Residue swaps in a nanobody against a TipAS antibiotic-recognition domain

The starting design is a 118-residue nanobody modelled against a largely helical surface of the TipAS antibiotic-recognition domain-containing protein from Streptococcus hyointestinalis.

Target sequence: MLSYTKEEVLAFQKEAKEKWGDTEAYQDFAKRTQEELPSAVDDLRLLFASFGRMQDLPADTEEVQAQVKALKDYISEHFYECTDDILKGLGELYVTDQRFTDFIDQSGGRGTANYVNKAIAIYVK

Starting nanobody: EVQLVESGGGLVQAGGSLRLSCAASGSDLGRSNNRWYRQAPGKQRELVASILSTGVPLYVDSVKGRFTISRDNAENTLYLQMNSLKPEDTAVYYCWDGPPYRGGEEYWGQGTQVTVSS

All structures and changes in binding described here are computed, and none has been checked by experiment. Numbering runs sequentially along each chain and follows no antibody scheme.

From CDR1, Arg35 hydrogen-bonds to target Ser39 and forms a salt bridge with target Asp43, while Asn33 bonds to target His78. In CDR2, Ser50 and Ser53 bond to target Asp43 and Glu77, respectively, and Leu52, Val56 and Leu58 cover the target's Tyr74, Ala70, Leu46 and Leu47. Framework Asp61 pairs with target Arg53, and Pro100 of CDR3 rests against target Glu77 and His78. Each round modifies the best design so far, called the parent.

1. Y101W, in CDR3, leaves predicted affinity about level. The tyrosine only grazes target Glu77, whereas tryptophan lies against target Glu36, Glu77 and His78. The pose shifts, however, and binder Pro100 loses its packing on Glu77 and its backbone bond to His78, which may cancel the gain. The parent stays.

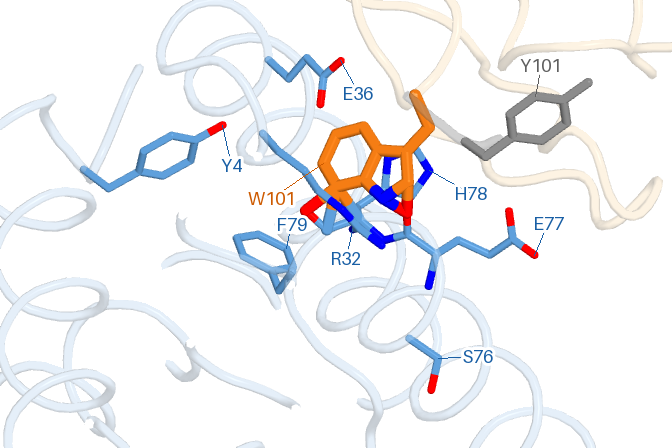
Y101W near target Glu36, Glu77 and His78, with the old side chain gray, the new one orange and target residues blue. Only one of the repeated predictions is pictured each time, with dashes for its possible hydrogen bonds; the description keeps to bonds found in a majority of the models.

2. With D28N+P57T, predicted affinity falls. Neither Asp28 in CDR1 nor Pro57 in CDR2 holds a steady target contact, yet the variant has no reliable pose. The contacts do not explain this loss.

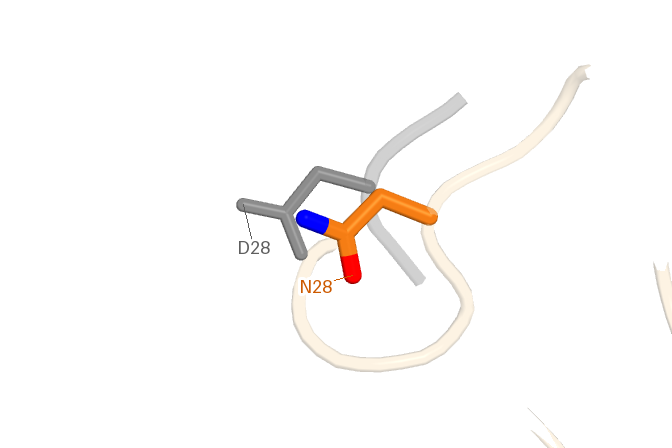
D28N, with no target residue close enough to draw.

3. Y59A, in CDR2, lowers predicted affinity. The tyrosine only brushes target Leu46 and Arg53, but without it the binder's placement becomes uncertain. The ring may support the nanobody's own structure beside its contact residues.

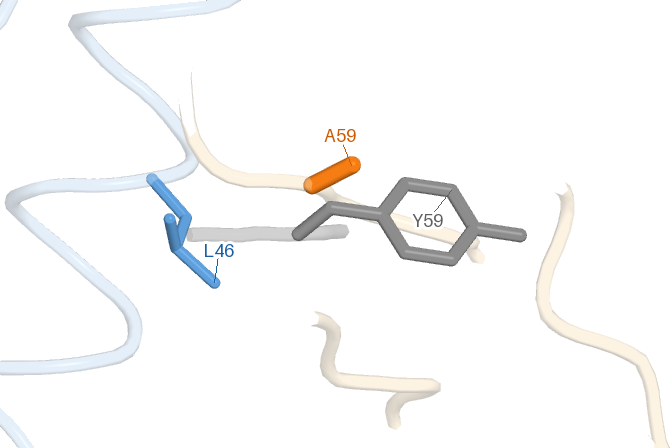
Y59A beside target Leu46.

4. T54R, in CDR2, raises predicted affinity. Threonine scarcely reaches target Asp73 and Glu77, while arginine forms salt bridges with both and packs against Asp73. A long, positive side chain appears to suit this acidic pair enough to outweigh the like charge of nearby target Lys69. This variant becomes the parent.

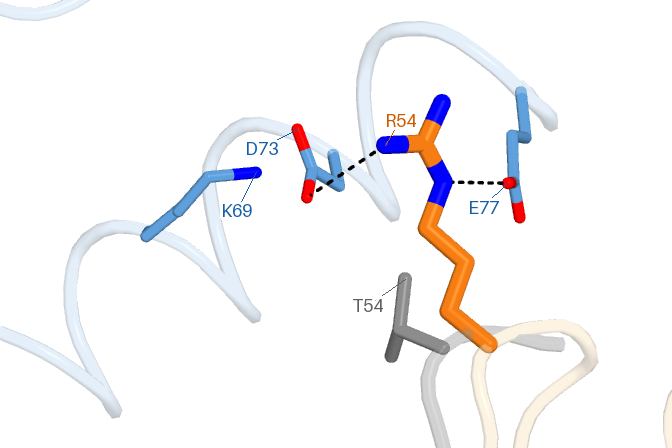
T54R with target Lys69, Asp73 and Glu77.

5. R54S+Y101S sends predicted affinity sharply down. Binder Ser54 gives up both salt bridges, and Ser101 remains at the margin of target Glu36. A new bond from binder Asn33 to target Asp43 does not compensate. The lost charge pairs are a likely cause, although this round cannot separate the swaps.

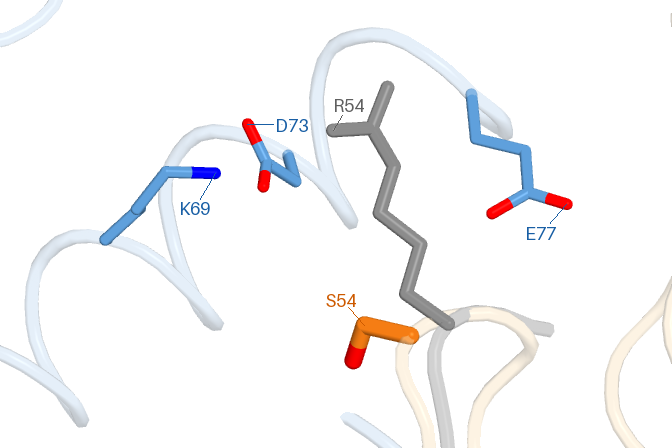
R54S with target Lys69, Asp73 and Glu77.

6. After R35I, in CDR1, predicted affinity falls steeply. In the parent, the arginine bonds to the side chain and backbone of target Ser39 and bridges target Asp42 and Asp43. Isoleucine's side chain offers neither charge nor hydrogen bonds, which probably explains why no dependable pose emerges.

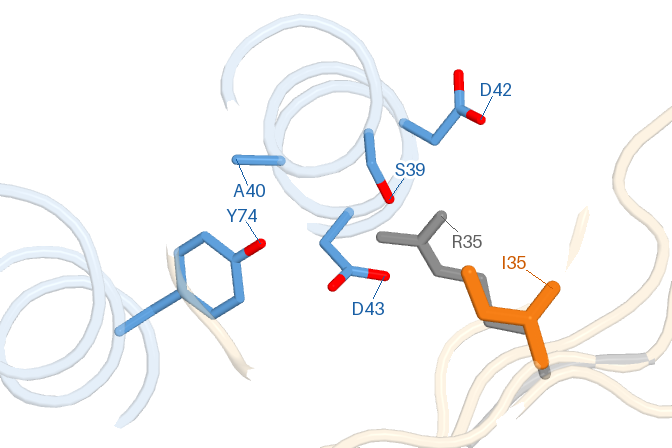
R35I with target Ser39, Asp42 and Asp43.

7. Y59I+Y101F lowers predicted affinity. Binder Ile59 keeps the tyrosine's faint contact with target Leu46 and Arg53, and Phe101 still skims target Glu36 but no longer Glu77. Such small differences offer no clear explanation.

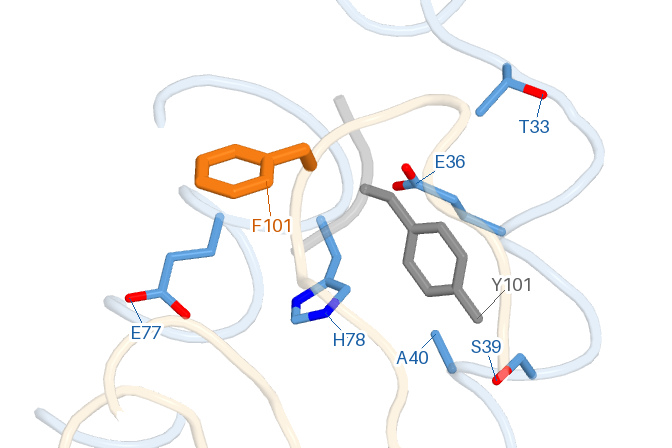
Y101F near target Glu36, Glu77 and His78.

8. With Y101N+R102H, both in CDR3, predicted affinity rises. The new side chains remain peripheral, Asn101 by target Glu36 and His102 by target Glu35. Elsewhere, binder Asn33 gains a hydrogen bond to target Asp43, and binder Arg54 adds packing on target Glu77. The benefit may therefore be indirect, and neither swap can be credited alone. Both are carried forward.

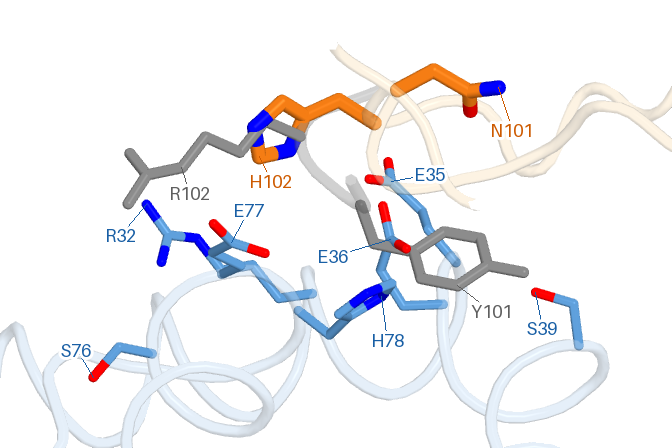
Y101N+R102H near target Glu35, Glu36 and Glu77.

9. L52N, in CDR2, brings a large fall in predicted affinity. The leucine sits against target Asp43 and Tyr74, and the variant cannot be placed reliably. Asparagine is similar in size but polar, so the site appears to favor a nonpolar surface against the aromatic ring.

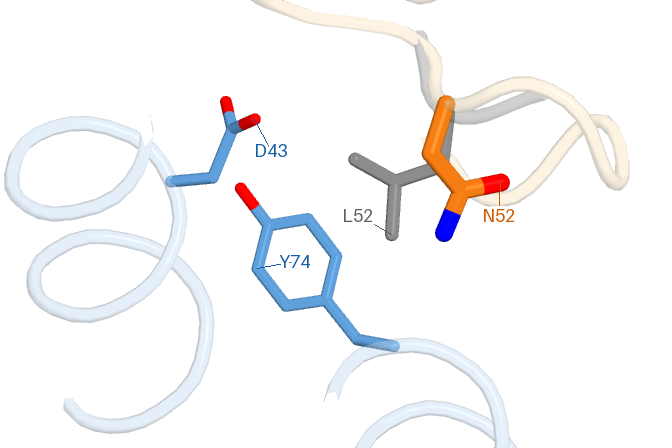
L52N with target Asp43 and Tyr74.

10. R54S, now on its own, lowers predicted affinity. Serine makes no steady contact where arginine packs and pairs with target Asp73 and Glu77, and added packing of binder Pro100 on Glu77 does not make up the difference. Together with round 4, this supports a contribution from the arginine itself.

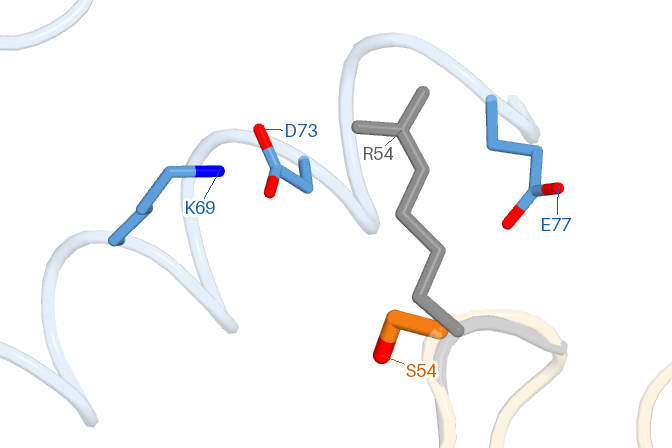
R54S beside target Lys69, Asp73 and Glu77.

11. For S50M+Y59F, both in CDR2, predicted affinity falls sharply. Methionine removes the hydroxyl that bonds to target Asp43 and may crowd that site, while phenylalanine alters a residue only lightly touching target Leu46 and Arg53. The first seems the likelier cause, but the swaps are not separated and the pose is uncertain.

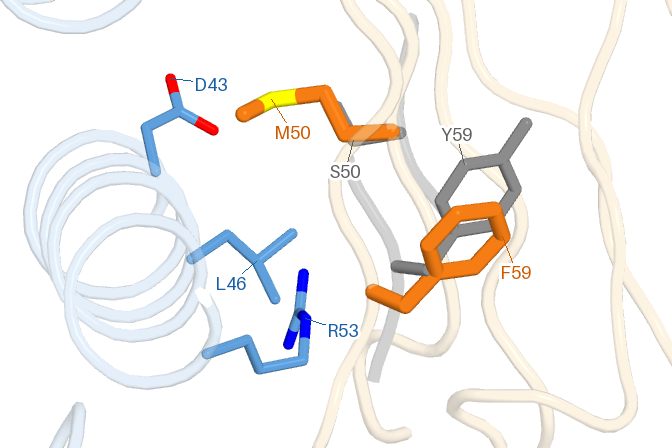
S50M+Y59F with target Asp43, Leu46 and Arg53.

12. V56S, in CDR2, greatly reduces predicted affinity. Valine makes a compact hydrophobic contact with target Ala70, and the serine variant finds no convincing pose. A smaller, polar side chain probably covers the alanine's methyl group poorly.

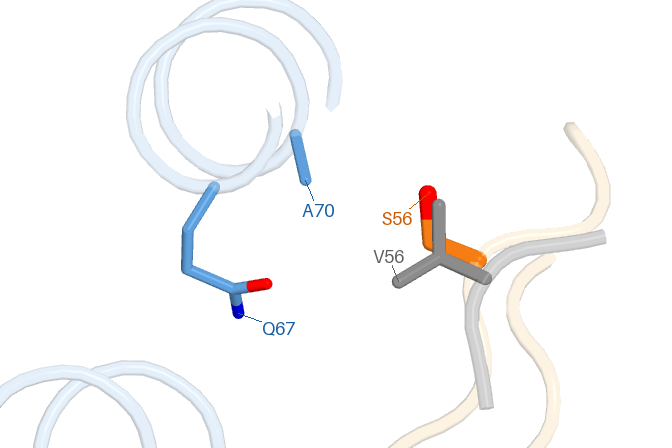
V56S with target Gln67 and Ala70.

13. With R35G+Y59M, predicted affinity falls far below the parent's. Glycine removes the side chain that engages target Ser39, Asp42 and Asp43, and no reliable pose remains. This agrees with round 6, although replacing the peripheral binder Tyr59 may add to the loss.

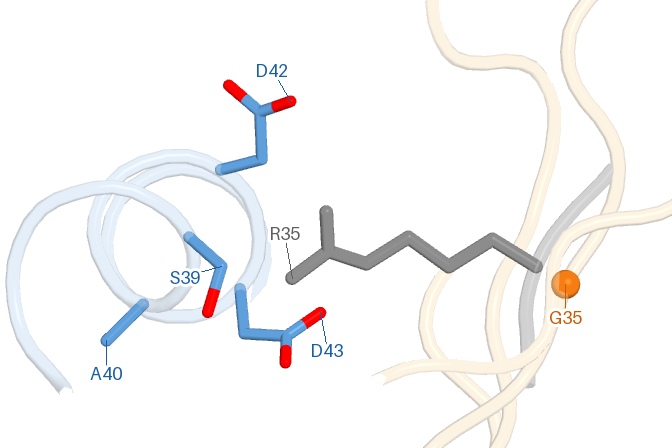
R35G with target Ser39, Asp42 and Asp43.

14. R35P+N101F cuts predicted affinity steeply. Proline cannot replace the salt bridges to target Asp42 and Asp43 and may distort the binder's backbone. Phenylalanine replaces an asparagine that only skims target Glu36, and with the pose unresolved its share is unknown.

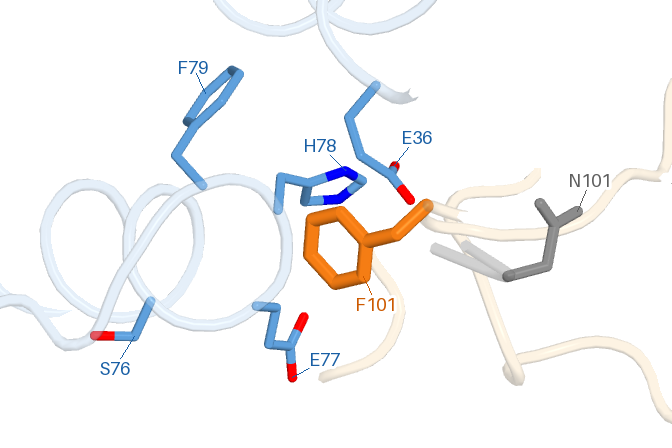
N101F near target Glu36, Glu77 and His78.

15. L58Y+P99S produces a large fall in predicted affinity. In the parent, CDR2 Leu58 nestles against target Leu46 and Leu47, and CDR3 Pro99 against target Ser39. The variant has no secure placement. Tyrosine may be too bulky for the leucine patch, serine may loosen CDR3, or both.

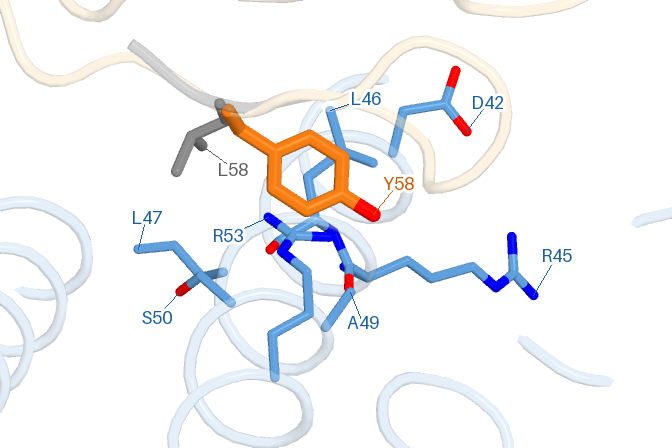
L58Y near target Leu46, Leu47 and Arg53.

16. With N33S, in CDR1, predicted affinity rises. Asparagine bonds to target Asp43 and His78, whereas serine keeps only the Asp43 bond. Binder Trp96 gains packing on target Ser39 as Pro100 loses its packing on His78. The shorter side chain may let the binder settle more comfortably around Asp43. This variant becomes the parent.

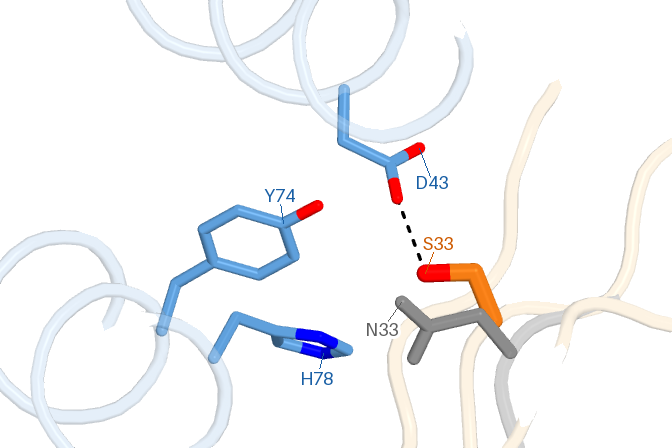
N33S with target Asp43, Tyr74 and His78.

17. S33Y+R54S lowers predicted affinity sharply. The swaps put a large ring where serine bonds to target Asp43 and remove the salt bridge to target Asp73, leaving no trustworthy pose. R54S alone costs less in round 10, which suggests that tyrosine adds crowding, though the parents differ.

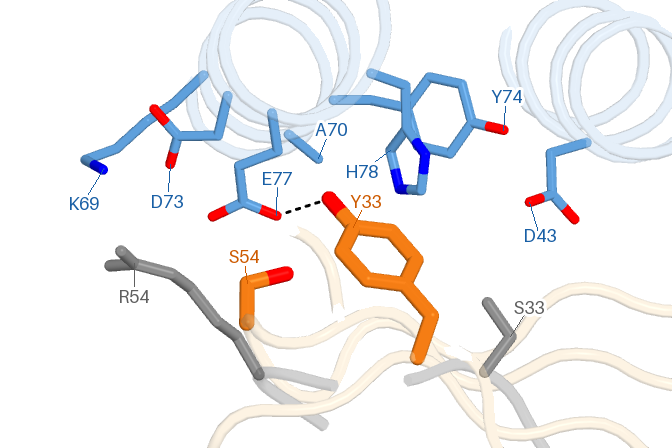
S33Y+R54S with target Asp43, Asp73, Glu77 and His78.

The best design comes from round 16 and carries N33S+T54R+Y101N+R102H. Its interface is modelled with confidence, and its predicted affinity is far above that of the starting design.

Final nanobody: EVQLVESGGGLVQAGGSLRLSCAASGSDLGRSSNRWYRQAPGKQRELVASILSRGVPLYVDSVKGRFTISRDNAENTLYLQMNSLKPEDTAVYYCWDGPPNHGGEEYWGQGTQVTVSS

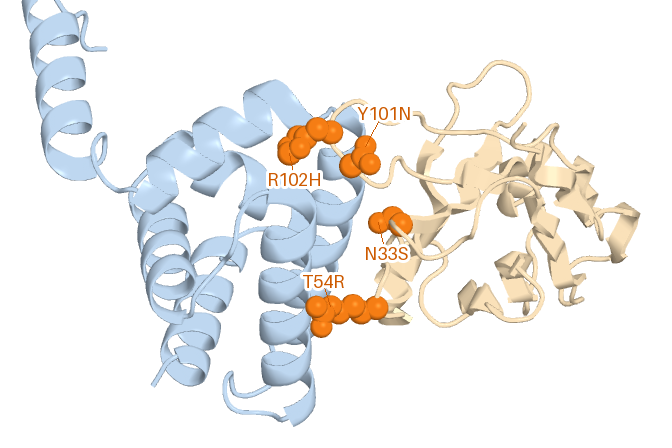
The final complex, with the target pale blue, the binder pale orange and the side chains that differ from the start as orange spheres.

Against this target, the predictions favor positive charge at two acidic sites: binder Arg35 facing target Asp42 and Asp43, and binder Arg54 facing target Asp73. Around Asp43 they favor small hydrogen-bond donors, with serine at binder positions 33 and 50. They also favor aliphatic side chains in CDR2, with Leu52 on target Tyr74, Val56 on target Ala70 and, less directly tested, Leu58 on target Leu46 and Leu47.

The changes to avoid, on these predictions, are removing either arginine and making binder position 52 or 56 polar. Bulk at binder positions 33, 50 and 58 also looks unfavorable, though that evidence comes from paired swaps. Binder Tyr59 is best kept, since every variant replacing it loses predicted affinity. At the CDR3 edge, Asn101 with His102 is favored as a pair, while the extra contact of a tryptophan at 101 brings no predicted gain.